# Editing a nanobody against a Corynebacterium Rieske domain

The binder covered the N-terminal strand of a Rieske domain-containing protein from Corynebacterium, together with a nearby tryptophan-bearing strand and short acidic helical segments. The binder itself was a 113-residue nanobody. All structures and outcomes described here were computed by a model, and none was measured.

Target sequence: MTHLVLIAAVDELSPGTIRVFPREDTGLGAPLALVRDLNGEFHAVEDSCPHVGASFGRGVVHPDAVIECPLHHGLWCLRSGDAVRYPARTPAKIRRVEVREGGVWVSAGG

Starting design: QVQLQESGGGLVQAGGSLRLSCAASGNTEGLGSMGWYRQAPGKEREFVAAISRRGSTAYADSVKGRFTISRDNAKNTVYLQMNSLKPEDTAVYYCASGSLEYWGQGTQVTVSS

Residues are numbered sequentially along each chain rather than by an antibody scheme, and belong to the binder unless assigned to the target. Each mutant was made from, and compared with, the running best, which was initially the starting design.

## 1. A50I

Ala50, in CDR2, rested against target Leu6 and Trp105. The predicted binding outlook for A50I was strongly negative, and the edit was dropped. The model could not place the mutant reliably. Although isoleucine is hydrophobic like these neighbours, its branched side chain probably needed more room than they left.

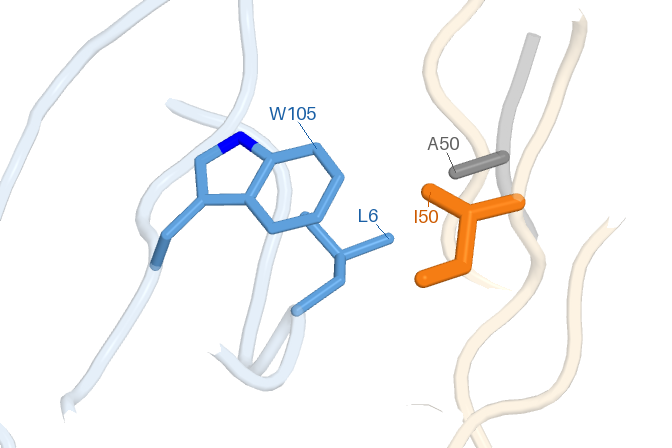
A50I beside target Leu6 and Trp105, with the old side chain in gray, the new one in orange and target residues in blue. Only one of the repeated predictions is pictured each time, with dashes for its possible hydrogen bonds; the text follows the consensus of the predictions, so the two can differ.

## 2. T28I+Y59D

Thr28, in CDR1, had no lasting contact with the target, and Tyr59, in CDR2, grazed target Glu101. The binder bearing T28I+Y59D was predicted to bind better, and it became the running best. Ile28 stayed clear of the interface, Asp59 formed a main-chain hydrogen bond with the backbone of target Glu101, and Arg53 reached target Glu24. A small shift in CDR2 may have helped, but neither edit could be credited separately.

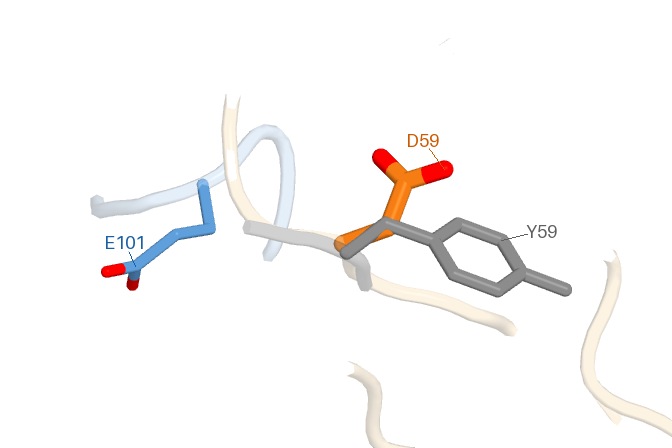
Y59D beside target Glu101.

## 3. I51Y

Ile51, in CDR2, only brushed target Leu6. Predicted affinity for I51Y was far lower than for the running best, which was retained. No dependable binding geometry emerged. This position usually points into the nanobody core, so an aromatic ring may have displaced the neighbouring residues that face the target.

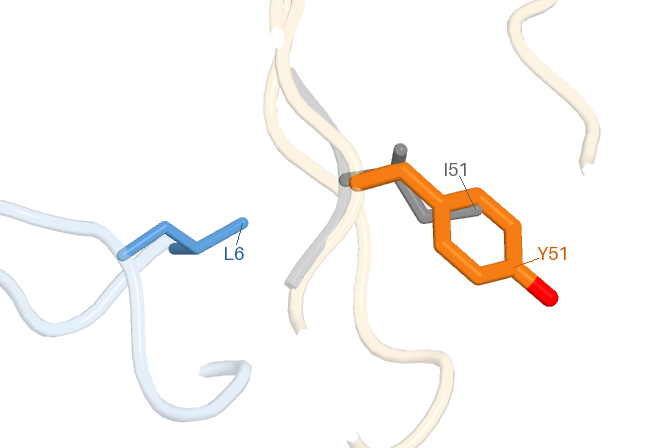
I51Y near target Leu6.

## 4. S56Y+S99R

Ser56, in CDR2, lay against target Ala8 and hydrogen-bonded to target Glu12, while Ser99, in CDR3, made a backbone hydrogen bond with target His3. The S56Y+S99R mutant was expected to bind much worse and was discarded. Its position on the target was uncertain. Both edits put long side chains where small ones had approached closely, and either could have caused crowding.

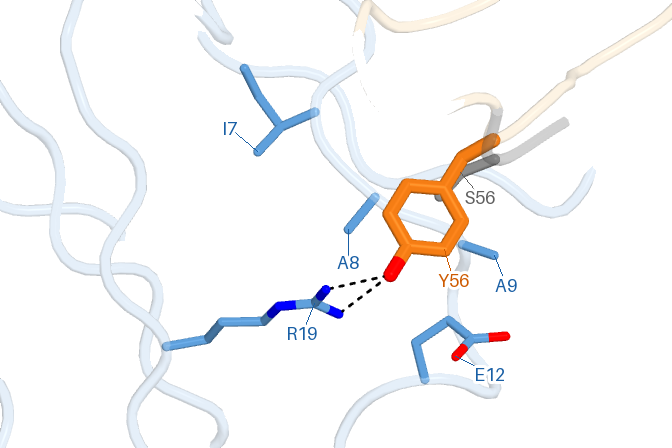
S56Y among target Ile7, Ala8, Ala9, Glu12 and Arg19.

## 5. I51F+R54S

Ile51 lightly touched target Leu6, and Arg54, also in CDR2, lay against target Asp25 and formed a salt bridge with it. With I51F+R54S, predicted binding moved sharply downward, and the pair was rejected. The model found no convincing complex. Aromatic bulk at position 51 echoed I51Y, although removal of the positive charge could also have contributed.

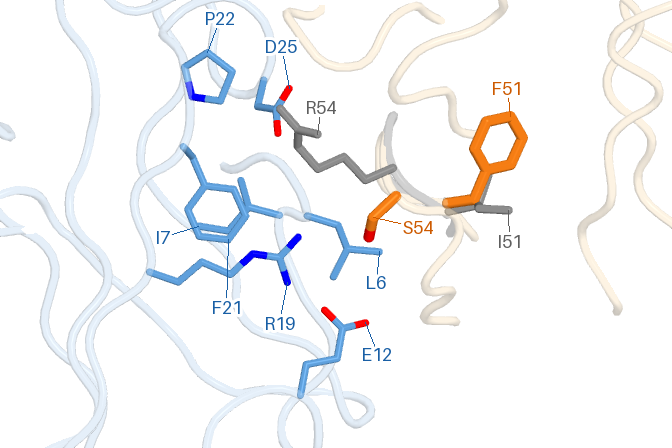
I51F+R54S with target residues including Leu6, Phe21 and Asp25.

## 6. S56H

Ser56 sat against target Ala8 and made a hydrogen bond to target Glu12. For modelled binding, S56H was highly detrimental, and serine was kept. The mutant could not be docked with confidence. Histidine can donate a hydrogen bond, so its failure here, alongside the earlier tyrosine mutant, suggested that the site also required a small side chain.

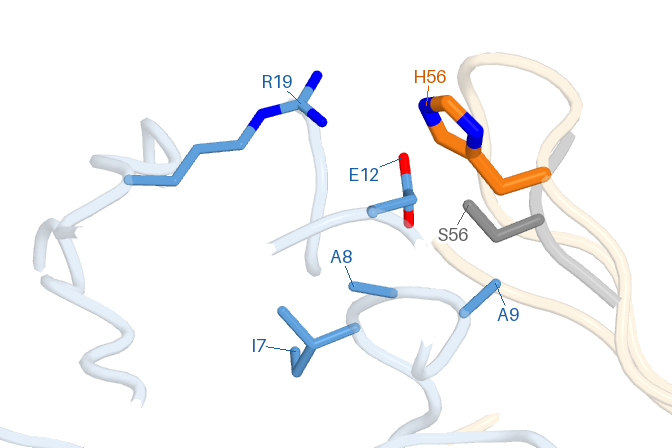
S56H among target Ile7, Ala8, Ala9, Glu12 and Arg19.

## 7. A50L+D59N

Ala50 contacted target Leu6 and Trp105, and Asp59 shared a main-chain hydrogen bond with target Glu101. The computed binding outlook for A50L+D59N was very poor, leaving the running best unchanged. No reliable arrangement was obtained. Asparagine could in principle keep a main-chain bond, so excess bulk at position 50, as with isoleucine, was the likelier cause.

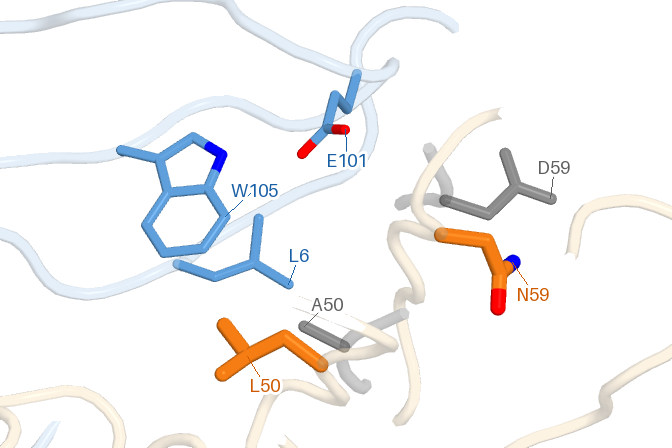
A50L+D59N with target Leu6, Glu101 and Trp105.

## 8. L100P

Leu100, in CDR3, made no persistent contact with the target. The binder bearing L100P was predicted to bind far better, and it became the running best.

Pro100 did not engage the target either, but the interface rearranged. Ser33 gained contact with target Val5 and a hydrogen bond to the backbone of target Leu6, and Ser99 bonded to the backbone of target Gly27. Ser52 lost target Ile7, while Arg53 lost target Glu24 and a salt bridge to target Asp25. Proline restricts backbone motion and may have held CDR3 in a shape that seated the binder better along the N-terminal strand.

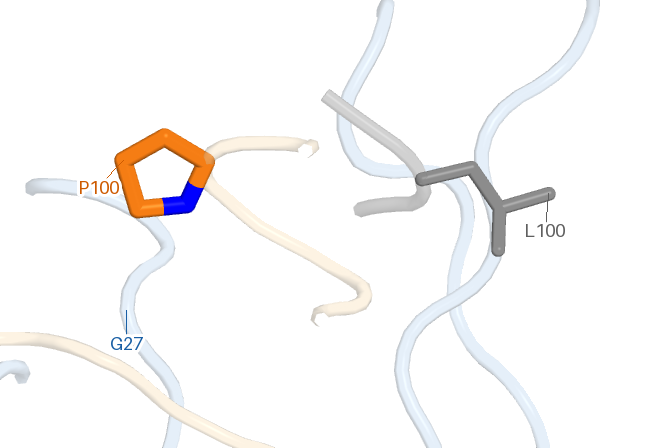
L100P near target Gly27, with the old binder superposed on the new pose.

## 9. G32N+R54W

Gly32, in CDR1, skimmed target Thr26 and Gly27. Arg54 lay against target Phe21 and Asp25, forming a salt bridge with the latter. Predicted affinity for G32N+R54W was lower, and the running best stood.

Asn32 met target Val5, and Trp54 contacted and hydrogen-bonded to target Asp25. Ser52 and Arg53 regained target Ile7 and Glu24, respectively. These additions apparently did not offset the cost of the edits, perhaps because a bulky indole suited the acidic patch poorly.

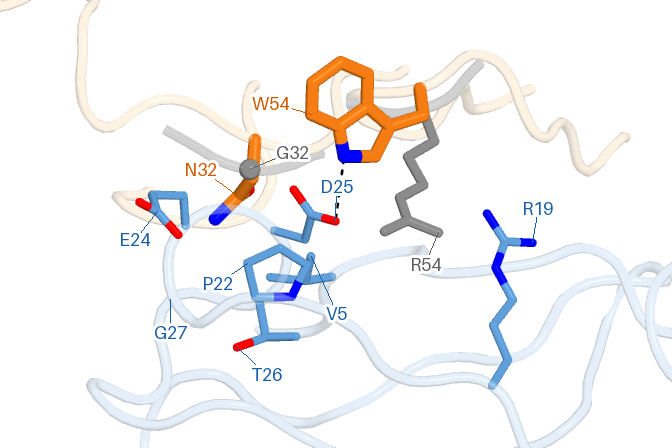
G32N+R54W with target residues including Val5, Glu24, Asp25, Thr26 and Gly27.

## 10. G32N+R54N

Gly32 again started in light contact with target Thr26 and Gly27, and Arg54 against target Phe21 and in a salt bridge with target Asp25. The G32N+R54N mutant was expected to bind better, and both edits were carried forward.

Asn32 rested on target Val5, whereas Asn54 only grazed target Ile7, Arg19, Phe21 and Asp25. Framework Tyr37 and Phe47 reached target Met1, and Ser52 regained target Ile7. Ala58 lost target Glu101, and Ser99 lost its bond to target Gly27. Only position 54 differed from the preceding mutant, so asparagine was favored over tryptophan there, possibly because it left the binder room to settle. The separate contribution of G32N remained unknown.

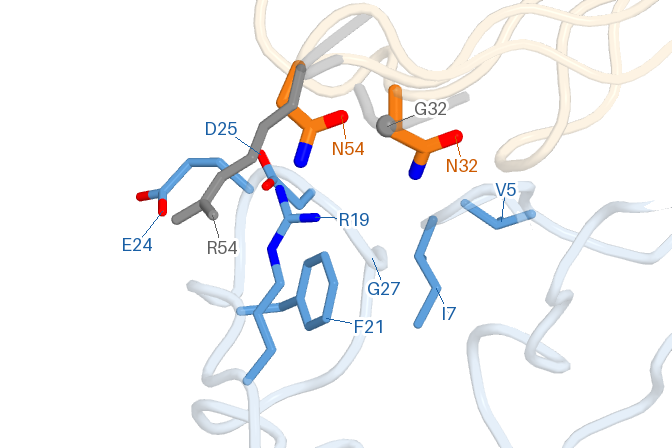
G32N+R54N with target residues including Val5, Ile7, Arg19, Phe21 and Asp25.

## 11. S52R

Ser52, in CDR2, nestled against target Leu6 and Ile7. With S52R, predicted binding fell steeply, and the edit was not kept. The model gave no trustworthy placement. A long, charged side chain probably could not fit so close to this hydrophobic stretch of strand.

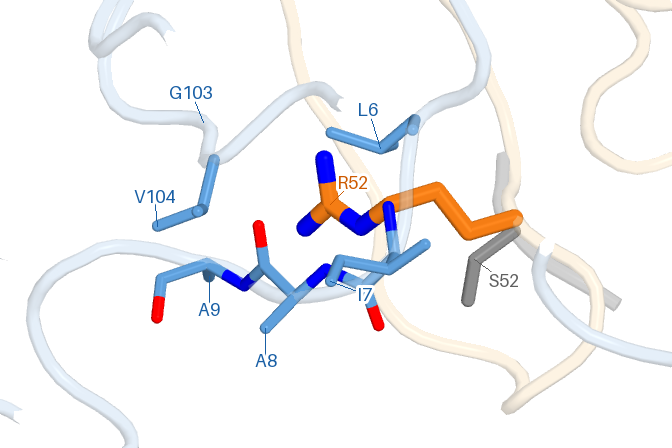
S52R superposed on the earlier design's pose, near target Leu6, Ile7, Ala8 and Ala9.

## 12. D59Y+G98L

Asp59 by now only brushed target Glu101, and Gly98, in CDR3, lightly touched target His3, Leu4 and Val5. For modelled binding, D59Y+G98L was strongly detrimental and was set aside.

Tyr59 remained marginal, while Leu98 made a backbone hydrogen bond with target His3. Ala58 and Asp61 engaged target Glu101, but Asn32 lost target Val5, and Tyr37 and Phe47 lost target Met1. Adding a side chain at position 98 may have pushed the binder away from the target's N-terminus.

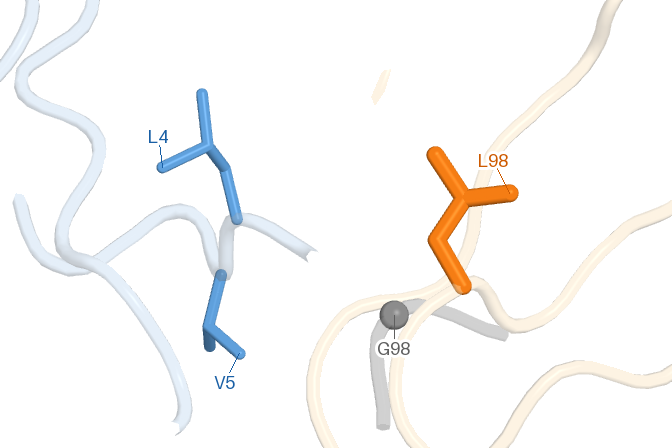
G98L beside target Leu4 and Val5.

## 13. S33N+R53L

Ser33, in CDR1, contacted target Val5 and Leu6 and hydrogen-bonded to the latter's backbone. Arg53, in CDR2, lay along target Glu24 and Asp25 and again had its salt bridge to Asp25. The predicted binding outlook for S33N+R53L was strongly negative, and neither edit was adopted.

Asn33 preserved the serine's contacts, and Leu53 touched target Asp25 and Thr26 but could not pair with a charge. Ala58 gained target Glu101, while Phe47, Ser52 and Trp103 lost target Met1, Ile7 and Thr2, respectively. Either the missing salt bridge or added bulk at position 33 could have been responsible.

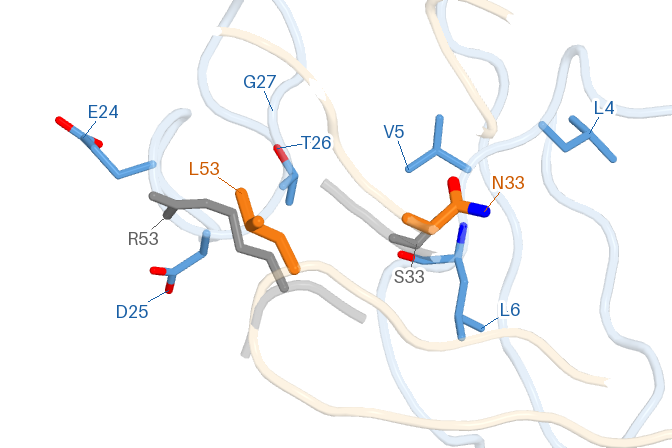
S33N+R53L with target residues including Val5, Leu6, Glu24, Asp25 and Thr26.

## 14. I28T+D59Y

Ile28 had no regular target contact, and Asp59 grazed target Glu101. The binder bearing I28T+D59Y, which restored both starting residues, was predicted to bind about as well as the running best and did not replace it.

Both positions stayed peripheral, although the binder's own Glu101 lost a hydrogen bond to target His3. The pair that had helped earlier thus seemed dispensable in this background. Tolerance of Tyr59 also pointed to G98L as the likelier problem in mutant 12.

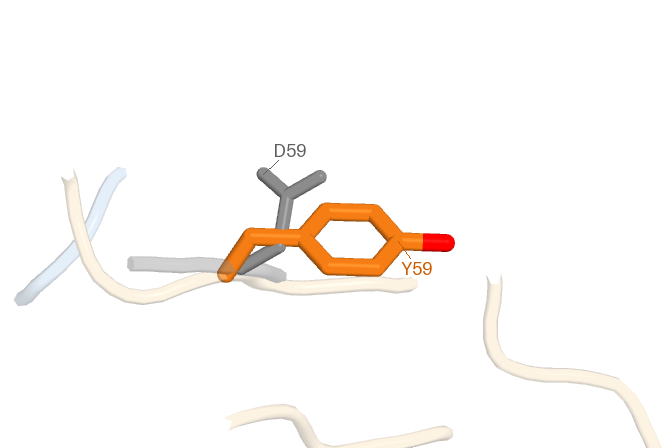
D59Y, with no target residue close enough to be drawn.

## 15. S33D+G98T

Ser33 lay against target Val5 and Leu6, bonding to the Leu6 backbone, and Gly98 skimmed target His3, Leu4 and Val5. Predicted affinity for S33D+G98T was far lower, so the running best was retained.

Asp33 kept the serine's contacts, and Thr98 brushed only target His3 and Leu4. Asn32 gained target Gly27. Arg53 reached target Thr26 and bonded to the backbone of target Glu24, but lost its salt bridge. Tyr37 and Phe47 again lost target Met1, as with Leu98. Crowding at position 98 or a charge beside hydrophobic residues at position 33 could explain the decline.

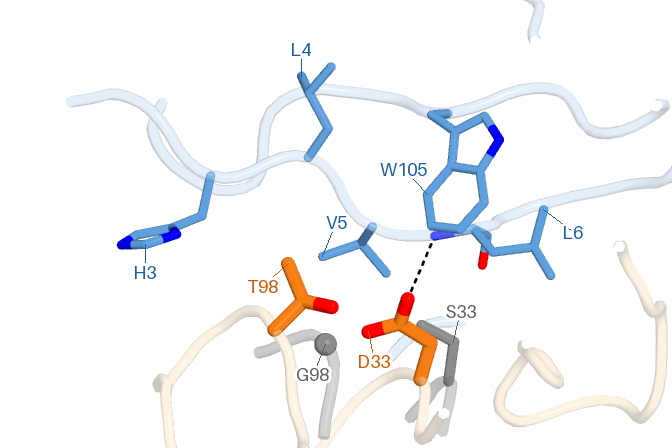
S33D+G98T with target His3, Leu4, Val5, Leu6 and Trp105.

## 16. I51F

Ile51 made only glancing contact with target Leu6. The I51F mutant was expected to bind much worse and was rejected. Phe51 touched Leu6 just as lightly, but Ser33 lost target Val5, Phe47 lost target Met1, and the binder's Glu101 lost its bond to target His3. These scattered losses supported an indirect effect of aromatic bulk on the shape of the binding face.

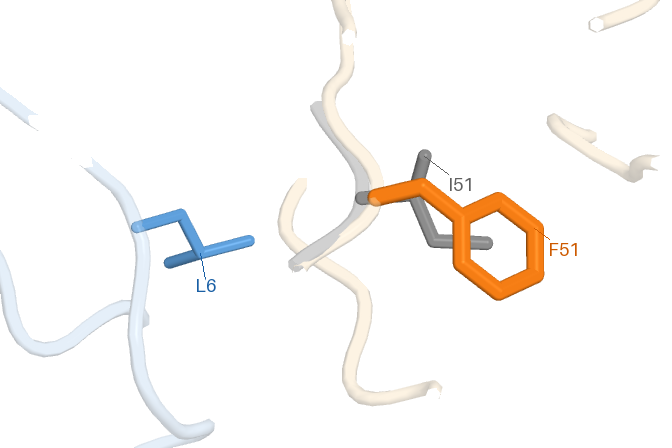
I51F near target Leu6.

## 17. N32I+S52W

Asn32 rested on target Val5, and Ser52 on target Leu6 and Ile7. With N32I+S52W, predicted binding dropped sharply, and the pair was discarded. The complex could not be modelled with confidence. Tryptophan, like arginine, was probably too large for position 52, although the effect of Ile32 was not isolated.

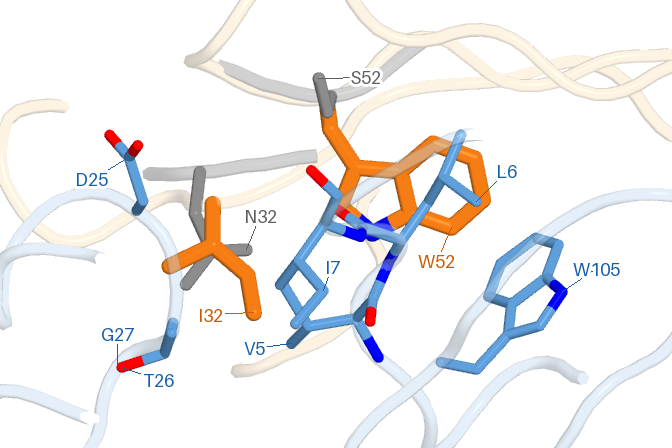
N32I+S52W superposed on the earlier design's pose, with target residues including Val5, Leu6, Ile7 and Trp105.

## 18. S33T

Ser33 fitted against target Val5 and Leu6, with a hydrogen bond to the Leu6 backbone. For modelled binding, S33T was highly detrimental, and serine stayed. No well-defined complex was obtained. Threonine keeps the hydroxyl, so its extra methyl group probably clashed. The unbranched start of the asparagine and aspartate side chains may explain why they had kept the local contacts, though their mutants also fared poorly.

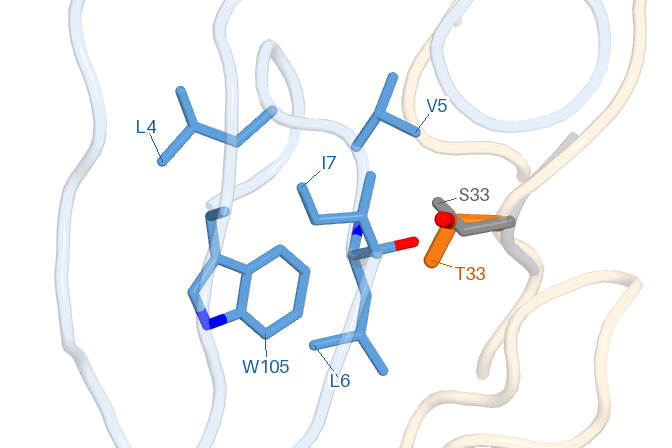
S33T with target Leu4, Val5, Leu6, Ile7 and Trp105.

## The final design and what the target favored

The overall best was mutant 10, which carried T28I+G32N+R54N+Y59D+L100P. It was predicted to bind far better than the starting design, and its interface was modelled with confidence.

Final design: QVQLQESGGGLVQAGGSLRLSCAASGNIEGLNSMGWYRQAPGKEREFVAAISRNGSTADADSVKGRFTISRDNAKNTVYLQMNSLKPEDTAVYYCASGSPEYWGQGTQVTVSS

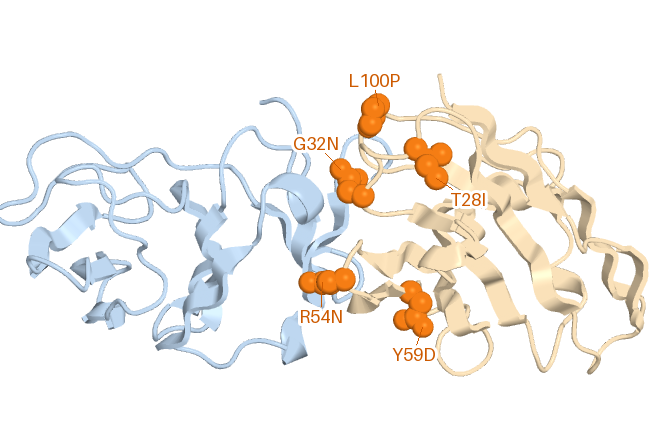
The final complex, with the target in pale blue, the binder in pale orange and side chains that differ from the start as orange spheres.

The predictions favored small side chains along the target's N-terminal strand. Ser33 bonded to the backbone of target Leu6, Ala50 fitted against target Leu6 and Trp105, Ser52 met target Leu6 and Ile7, and Ser56 bonded to target Glu12. Around them, Asn32 covered target Val5, Ala58 touched target Leu6, and the framework aromatics Tyr37, Phe47 and Trp103 together covered target Met1, Thr2, Glu101 and Trp105. The binder's Glu101 added a hydrogen bond to target His3.

At the acidic patch, the best design kept Arg53 paired with target Asp25, while position 54 could do without a charge and preferred asparagine to tryptophan. Proline at position 100 gave the largest predicted gain, probably by shaping CDR3, whereas positions 28 and 59 appeared tolerant. The predictions argued against enlarging positions 33, 50, 52 and 56, against aromatic residues at 51 and, less directly, against replacing Gly98.